Side-chain chemistry of a nanobody against a phenazine biosynthesis-like protein

A surface that mixes hydrophobic side chains with charges of both signs asks a binder to cover the former without stranding the latter away from water or a partner. The phenazine biosynthesis-like domain-containing protein from Bilateria poses this problem where a helix lies beside the N-terminal segment of the chain shown. All structures and outcomes here are computed, and no binding measurement supports them.

Target sequence: MNEISIYTVDAFTSSPFTGNPAAVCLLEDDISDNLKQKIAAEMNISETAFVTKAKGSDFTSDSNFSLRWFTPSTEVPLCGHATLAAATVLYRVAGNTNQLISFSTKSGILTAEKDGGMIVLDLPSNPPEEVSVEEYRDLIHLVAGDLPVKQCYLSKHTKKLLVRVEV

Starting nanobody: QVQLVESGGGLVQAGGSLRLSCTASGRTFSINIVAWFRQAPGKEREFLATVGWRDGDAYYMDSVKGRFTISRDKGKNTVYLQMDSLKPEDTAVYYCTAFVIGRTIKEYWGQGTQVTVSS

The predicted pose of the binder on its target:
Amino acid sequence: MNEISIYTVDAFTSSPFTGNPAAVCLLEDDISDNLKQKIAAEMNISETAFVTKAKGSDFTSDSNFSLRWFTPSTEVPLCGHATLAAATVLYRVAGNTNQLISFSTKSGILTAEKDGGMIVLDLPSNPPEEVSVEEYRDLIHLVAGDLPVKQCYLSKHTKKLLVRVEV
Amino acid sequence: QVQLVESGGGLVQAGGSLRLSCTASGRTFSINIVAWFRQAPGKEREFLATVGWRDGDAYYMDSVKGRFTISRDKGKNTVYLQMDSLKPEDTAVYYCTAFVIGRTIKEYWGQGTQVTVSS
């Protein structure tokens, strides 16, 4: 009998008793996309994240993982709250020792970083290069609106939105 | 917890058909997902198809889609793999698996059944 670790992490909503949690599977070895989809359907919550480590590594000492997200019905290309959930499990449950964790995803490389009891996520954005203050404010809300954001930064050089959230 | 026993393997001519069965015993009410894998000599284990225990919805790898059909009979605690239009490259040990989702995802495997397809 083999065993796959799975964790349910509360979605970061304003109501902890009615939150919409994300599931996080820690995969020692990858499994088929069809099995990931069937597992997500059985979990039947907003998203199930699959974090896969490299062969010969472990969840404690490695800083690079594959990350994929599935709803009960389909894979999605990006999910901010399930990325936060995955980082939370790696840091708090797996005891990952790295300051920075990199996720290889279908939307490119995402990062998570420890910062004084918080997790800082680096999520992709796609703003126009010279945006108005109004468009900049709207873009931040559009990209990160469902996260419990404490601080938010936009890097115009990398066109990435850096989001600091408290967990 | 959950025990799985495959049967129905054997020798078959190319182009023929074979039906594998996998009978589950123990805590079968807890099964969520069942699947078939195979392993040919000198090759890594290959996922083939999966079906939800409750909903009966099946997914297939492209290599077997249209030729193989996975199904289950909850009343008999049995999973089937109907294999049609068999080819010599289908020769392998076939494994039944069951996934039980609880505090963890527990993965149970049968011992396997040999399928040999002669040309």

Numbering is sequential along each chain, without an antibody scheme. Initially, the binder's CDR1 and CDR2 loops meet Lys38 and Glu42 on the target helix, while framework phenylalanines cover target Leu35. CDR3 reaches the same helix and runs alongside target Met1 to Ile4. Each variant is compared with the parent sequence, the best design up to that point.

1. With I33M and D55N, predicted affinity falls sharply. In the parent sequence, CDR1 Ile33 rests against target Lys38, Ile39 and Glu42, and CDR2 Asp55 forms a salt bridge with that lysine. The variant has no reliable binding pose, which could reflect the altered shape, the missing charge or both.

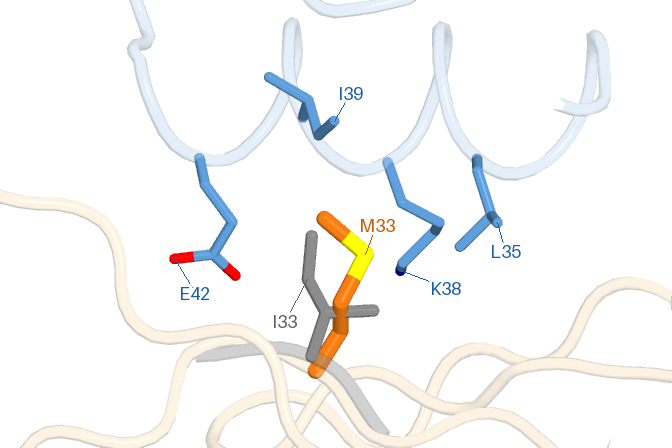
I33M overlaid on the parent pose near target Leu35, Lys38, Ile39 and Glu42, with the old side chain gray, the new one orange and target residues blue. These views use one predicted model apiece and draw its polar contacts as dashes; some don't hold up in repeat predictions, and the text doesn't count them.

2. The pair N32D and Y108K is predicted to be severely damaging. CDR1 Asn32 had hydrogen-bonded to target Glu42, and CDR3 Tyr108 had lain against target Met1. No dependable complex emerges, and repulsion between the new aspartate and the glutamate is one plausible cause.

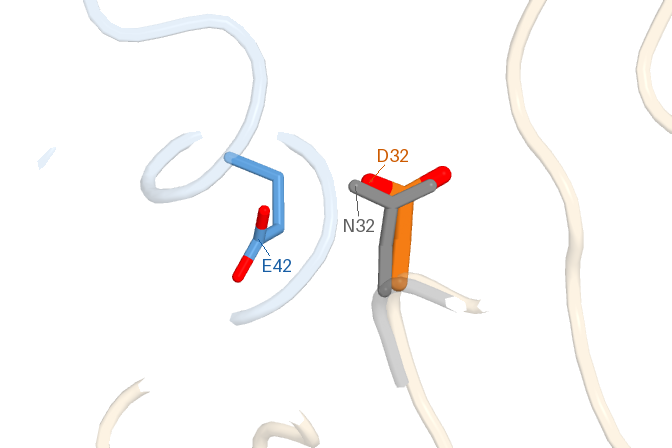
N32D overlaid on the parent pose beside target Glu42.

3. Combining A35L with Y108H makes the modelled interface deteriorate greatly. CDR1 Ala35 only grazes target Leu35, so leucine may not fit there, while histidine may cover target Met1 less well than tyrosine. Without a trustworthy pose, neither explanation can be checked.

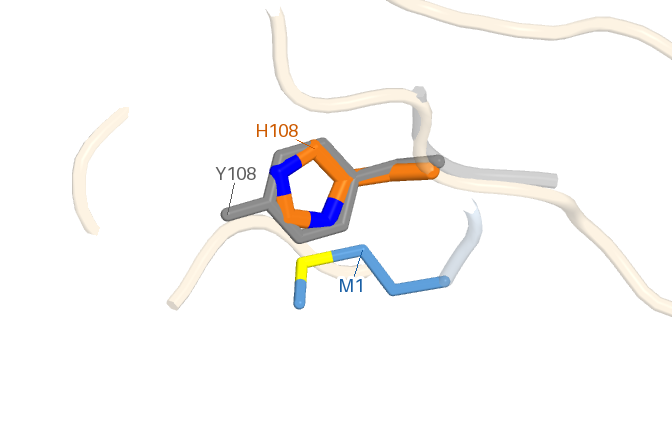
Y108H superimposed on the parent pose beside target Met1.

4. Predicted affinity rises with D55F and E107L, and this variant becomes the parent sequence. CDR3 Leu107 keeps the main-chain hydrogen bond to target Asn2 and exchanges glutamate's additional bond for contact with target Ile4, a suitably hydrophobic neighbour. Binder Phe55 finds no stable partner, but Asp57 takes over the salt bridge to target Lys38. Binder Lys106 and Trp109 gain bonds to target Glu3 and Met1, respectively, while losses include the bridge from binder Arg54 to target Glu42. Neither change can be credited alone.

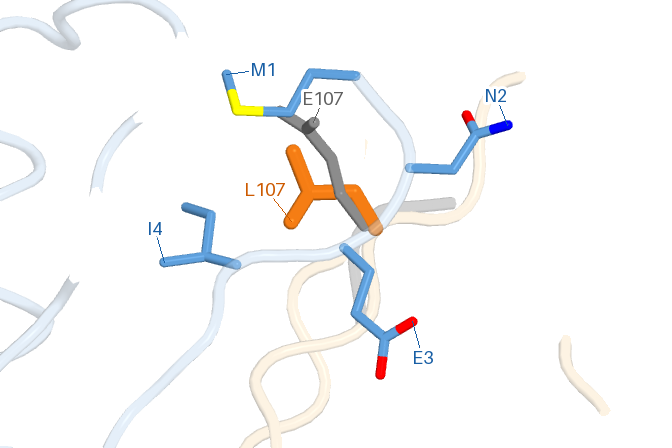
E107L alongside target Met1, Asn2, Glu3 and Ile4.

5. After N32R and I101M, predicted affinity decreases steeply. Binder Arg32 touches target Glu42 but, despite its complementary charge, forms no salt bridge to replace asparagine's hydrogen bond. In CDR3, Met101 contacts target Met43 instead of Ile39 and Glu42. Both longer side chains may overshoot their former partners.

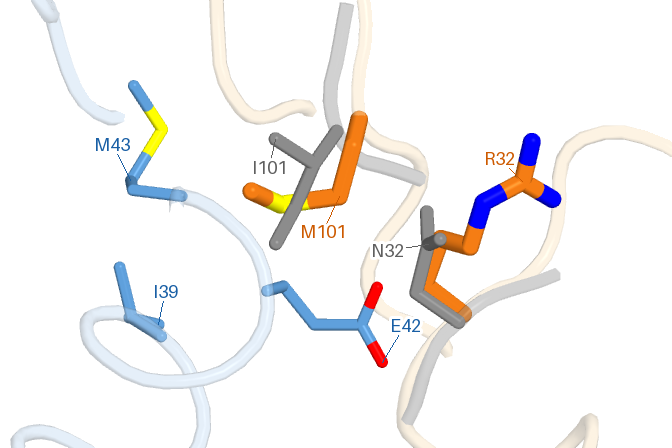
I101M and N32R with target Ile39, Glu42 and Met43.

6. The changes N32G and I105W are predicted to be highly damaging, and the binder is no longer placed reliably. Glycine removes the side chain that bonded to target Glu42. CDR3 Ile105 had paired its backbone with target Ile4 and nestled among target Ile4, Ile6 and Ile39, a cluster that may be too tight for tryptophan.

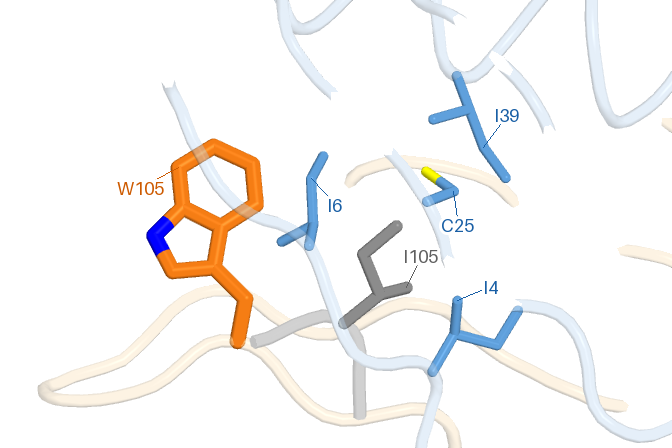
I105W overlaid on the parent pose among target Ile4, Ile6, Cys25 and Ile39.

7. Under T50I, I101V and T104V, the modelled interface deteriorates severely, leaving the pose uncertain. CDR2 Thr50 had touched target Leu35 and Lys38, and CDR3 Thr104 had hydrogen-bonded to target Glu3. Both lose their hydroxyls, while binder residue 101 shortens beside target Ile39 and Glu42. These effects cannot be separated.

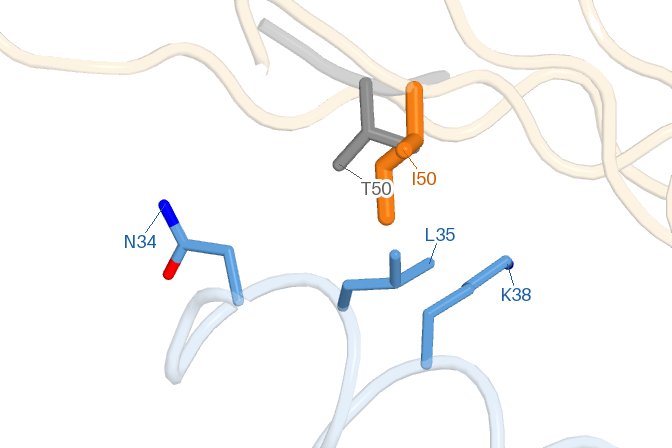
T50I beside target Asn34, Leu35 and Lys38.

8. Introducing F99Y and L107P brings a large fall in predicted affinity, with no convincing pose. Tyrosine adds a polar hydroxyl where CDR3 Phe99 meets target Leu35. Proline lacks an amide hydrogen and constrains the chain, so it probably disrupts backbone pairing with target Asn2.

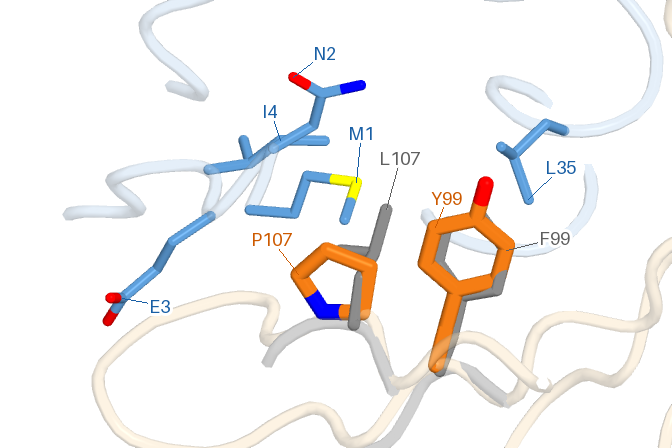
L107P and F99Y with target Met1 to Ile4 and Leu35.

9. With F55D and D57S, the modelled interface improves, and both changes are carried forward. CDR2 Ser57 replaces the salt bridge to target Lys38 with backbone and side-chain hydrogen bonds, while the restored Asp55 only brushes that lysine. Binder Tyr59 also gains contact with target Gln37. The lysine may be well served by one nearby carboxylate and a small neutral partner.

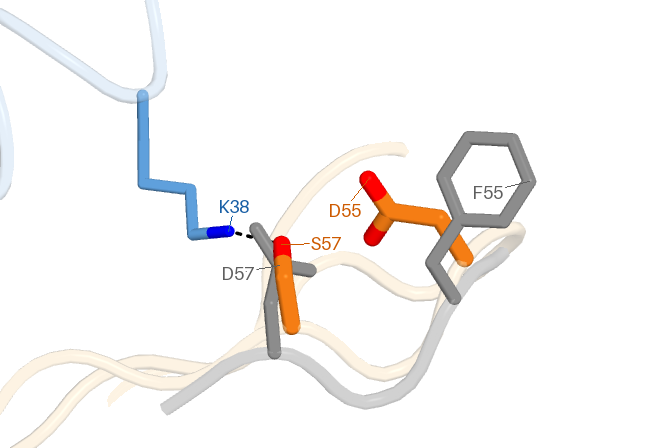
D57S and F55D around target Lys38.

10. Predicted affinity falls greatly with F99I and L107S. The binder gives up an aromatic ring against target Leu35 and a leucine against target Asn2 and Ile4, and its placement becomes unreliable. Serine can still make backbone bonds, so lost hydrophobic packing is a reasonable suspect.

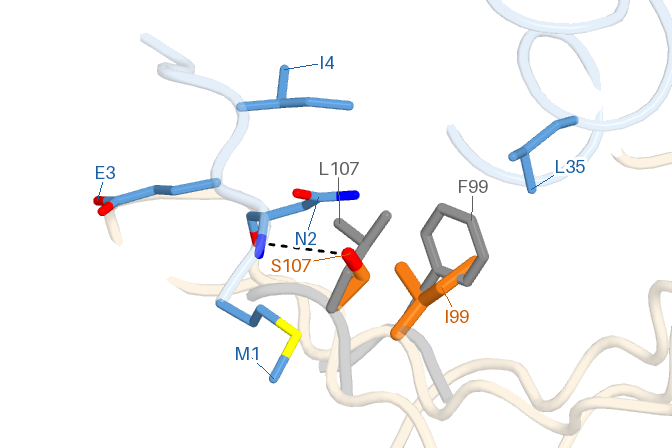
L107S and F99I with target Met1 to Ile4 and Leu35.

11. Together, F99S and T104H are predicted to be strongly damaging. Serine offers little to cover target Leu35, and histidine may not reproduce threonine's hydrogen bond to target Glu3. No credible pose is available to confirm either inference.

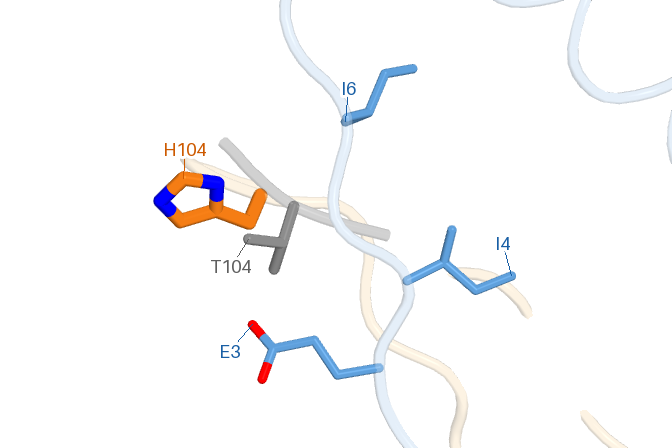
T104H superimposed on the parent pose near target Glu3, Ile4 and Ile6.

12. The variant carrying I33M, S57W and I101K shows a steep decrease in predicted affinity and no settled pose. Two isoleucines that touched the target helix become longer, flexible residues, and a bulky ring replaces the serine bonded to target Lys38. Any attraction between binder Lys101 and target Glu42 appears insufficient to compensate.

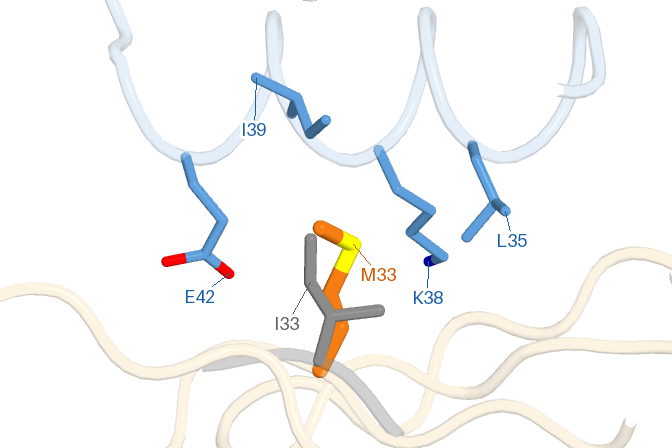
I33M overlaid on the parent pose near target Leu35, Lys38, Ile39 and Glu42.

13. The combination T50L, Y59N and T104L is predicted to be advantageous and becomes the parent sequence. Binder Leu50 reaches target Asn34 as well as Leu35 and Lys38, whereas the smaller CDR2 Asn59 retains only target Asn34. Binder Leu104 lies against target Glu3 without the former hydrogen bond. Target Lys38 regains its salt bridge with binder Asp55 and loses its bond to the Ser57 backbone. Fuller packing at position 50 and the restored charge pair may outweigh the losses.

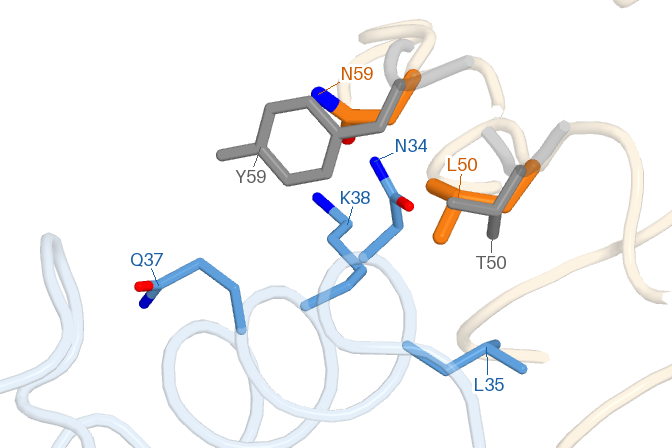
T50L and Y59N with target Asn34, Leu35, Gln37 and Lys38.

14. When L50T, L104T and L107P are made, predicted affinity decreases. Binder Thr50 keeps only target Lys38, and Thr104 recovers its hydrogen bond to target Glu3. Binder Pro107 loses the backbone bond to target Asn2 and contact with Ile4, while the nearby Lys106 and Trp109 lose their bonds to target Glu3 and Met1. The binder's Asp55 bridge also disappears, and new hydrogen bonds to the helix apparently cannot compensate.

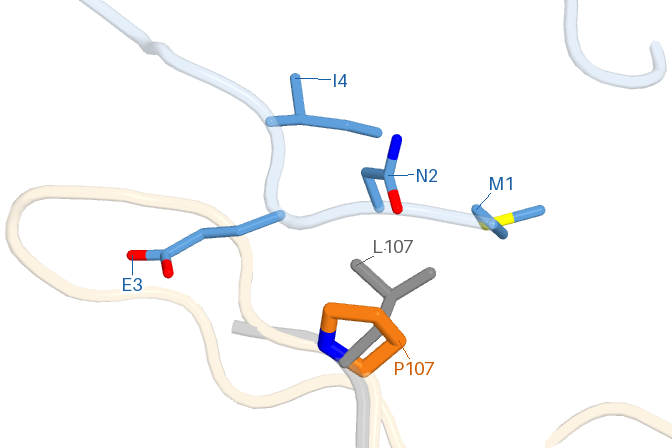
L107P alongside target Met1, Asn2, Glu3 and Ile4.

15. The modelled interface deteriorates with N59Y and F99Y. The new tyrosines keep their predecessors' partners, target Asn34 and Leu35, so the local contacts do not explain the result. Elsewhere, binder Ile101 gains target Ile39, but Lys106 loses its bridge to target Glu3 and Trp109 its bond to target Asn2.

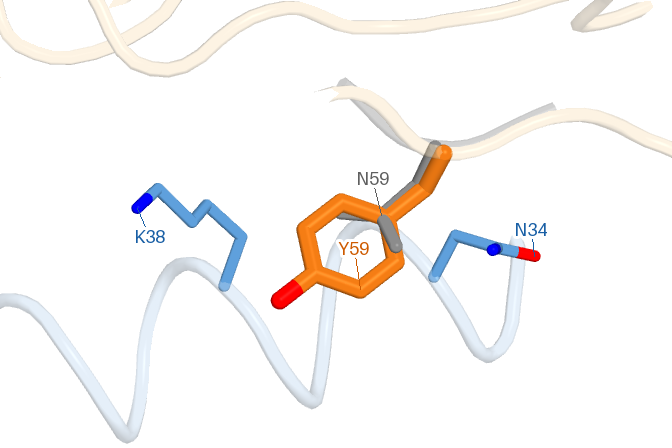
N59Y beside target Asn34 and Lys38.

16. With L50I, G52A and L104S, predicted affinity falls markedly. Binder Ile50 no longer reaches target Asn34, CDR2 Ala52 skims target Lys38 and Glu42, and the binder's Asp55 bridge is lost. Branching near the backbone or the added methyl may disturb the fit around the lysine. New hydrogen bonds, including one from binder Ser104 to target Glu3, do not rescue the variant.

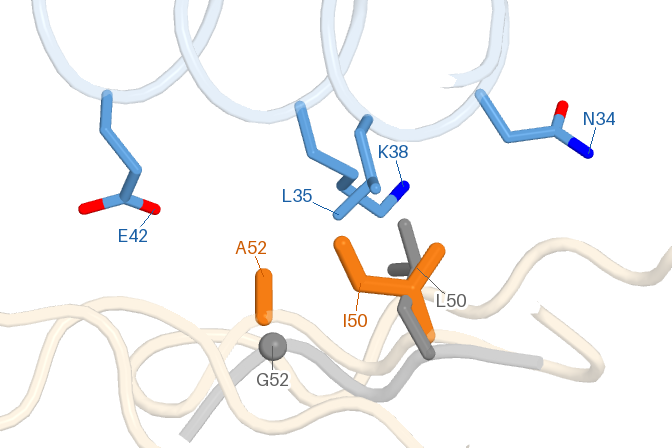
L50I and G52A with target Asn34, Leu35, Lys38 and Glu42.

17. Making R54D and D55N is predicted to be very damaging. In the parent sequence, CDR2 Arg54 and Asp55 form salt bridges with target Glu42 and Lys38, respectively. Binder Asp54 makes no lasting contact and Asn55 scarcely reaches the lysine, suggesting that charge complementarity matters here.

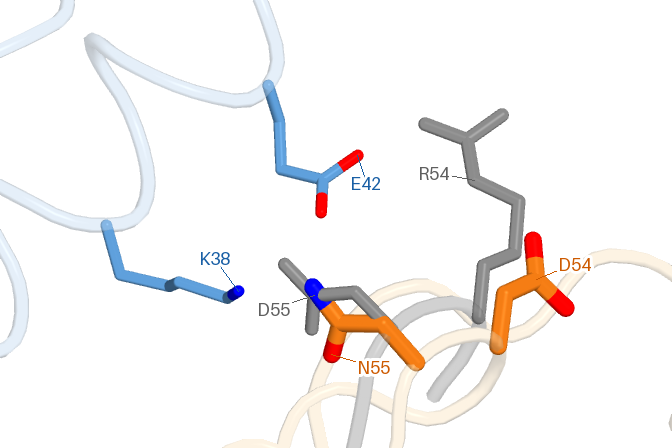
D55N and R54D with target Lys38 and Glu42.

The best design is variant 13, which carries T50L, D57S, Y59N, T104L and E107L. Its interface is modelled with confidence and is predicted to be far better than the starting one.

Final sequence: QVQLVESGGGLVQAGGSLRLSCTASGRTFSINIVAWFRQAPGKEREFLALVGWRDGSANYMDSVKGRFTISRDKGKNTVYLQMDSLKPEDTAVYYCTAFVIGRLIKLYWGQGTQVTVSS

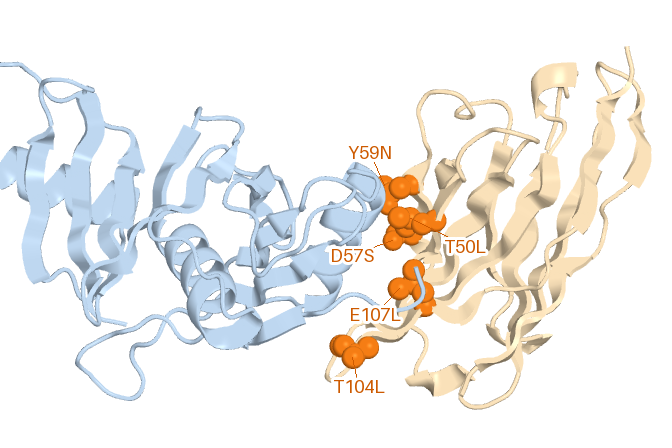
The whole final complex, with the target pale blue, the binder pale orange and side chains that differ from the start as orange spheres.

Because every variant combines changes, the preferences of single positions remain inferences. On the target helix, the predictions favor hydrophobic cover for Leu35 and Ile39, supplied by binder Ile33, Phe47, Leu50, Phe99 and Ile105. They also favor matched polar partners: binder Asp55 and Ser57 for target Lys38, and binder Asn32 and Arg54 for target Glu42, with Ile101 of the binder packed alongside. At the N-terminal segment, they favor aliphatic residues at binder positions 105 and 107 whose backbones pair with target Ile4 and Asn2, supported by binder Leu104, Lys106 and Trp109. They argue against proline at binder position 107, great bulk at 105, replacement of Ile33, Phe99 or Ile101, and acidic side chains facing target Glu42.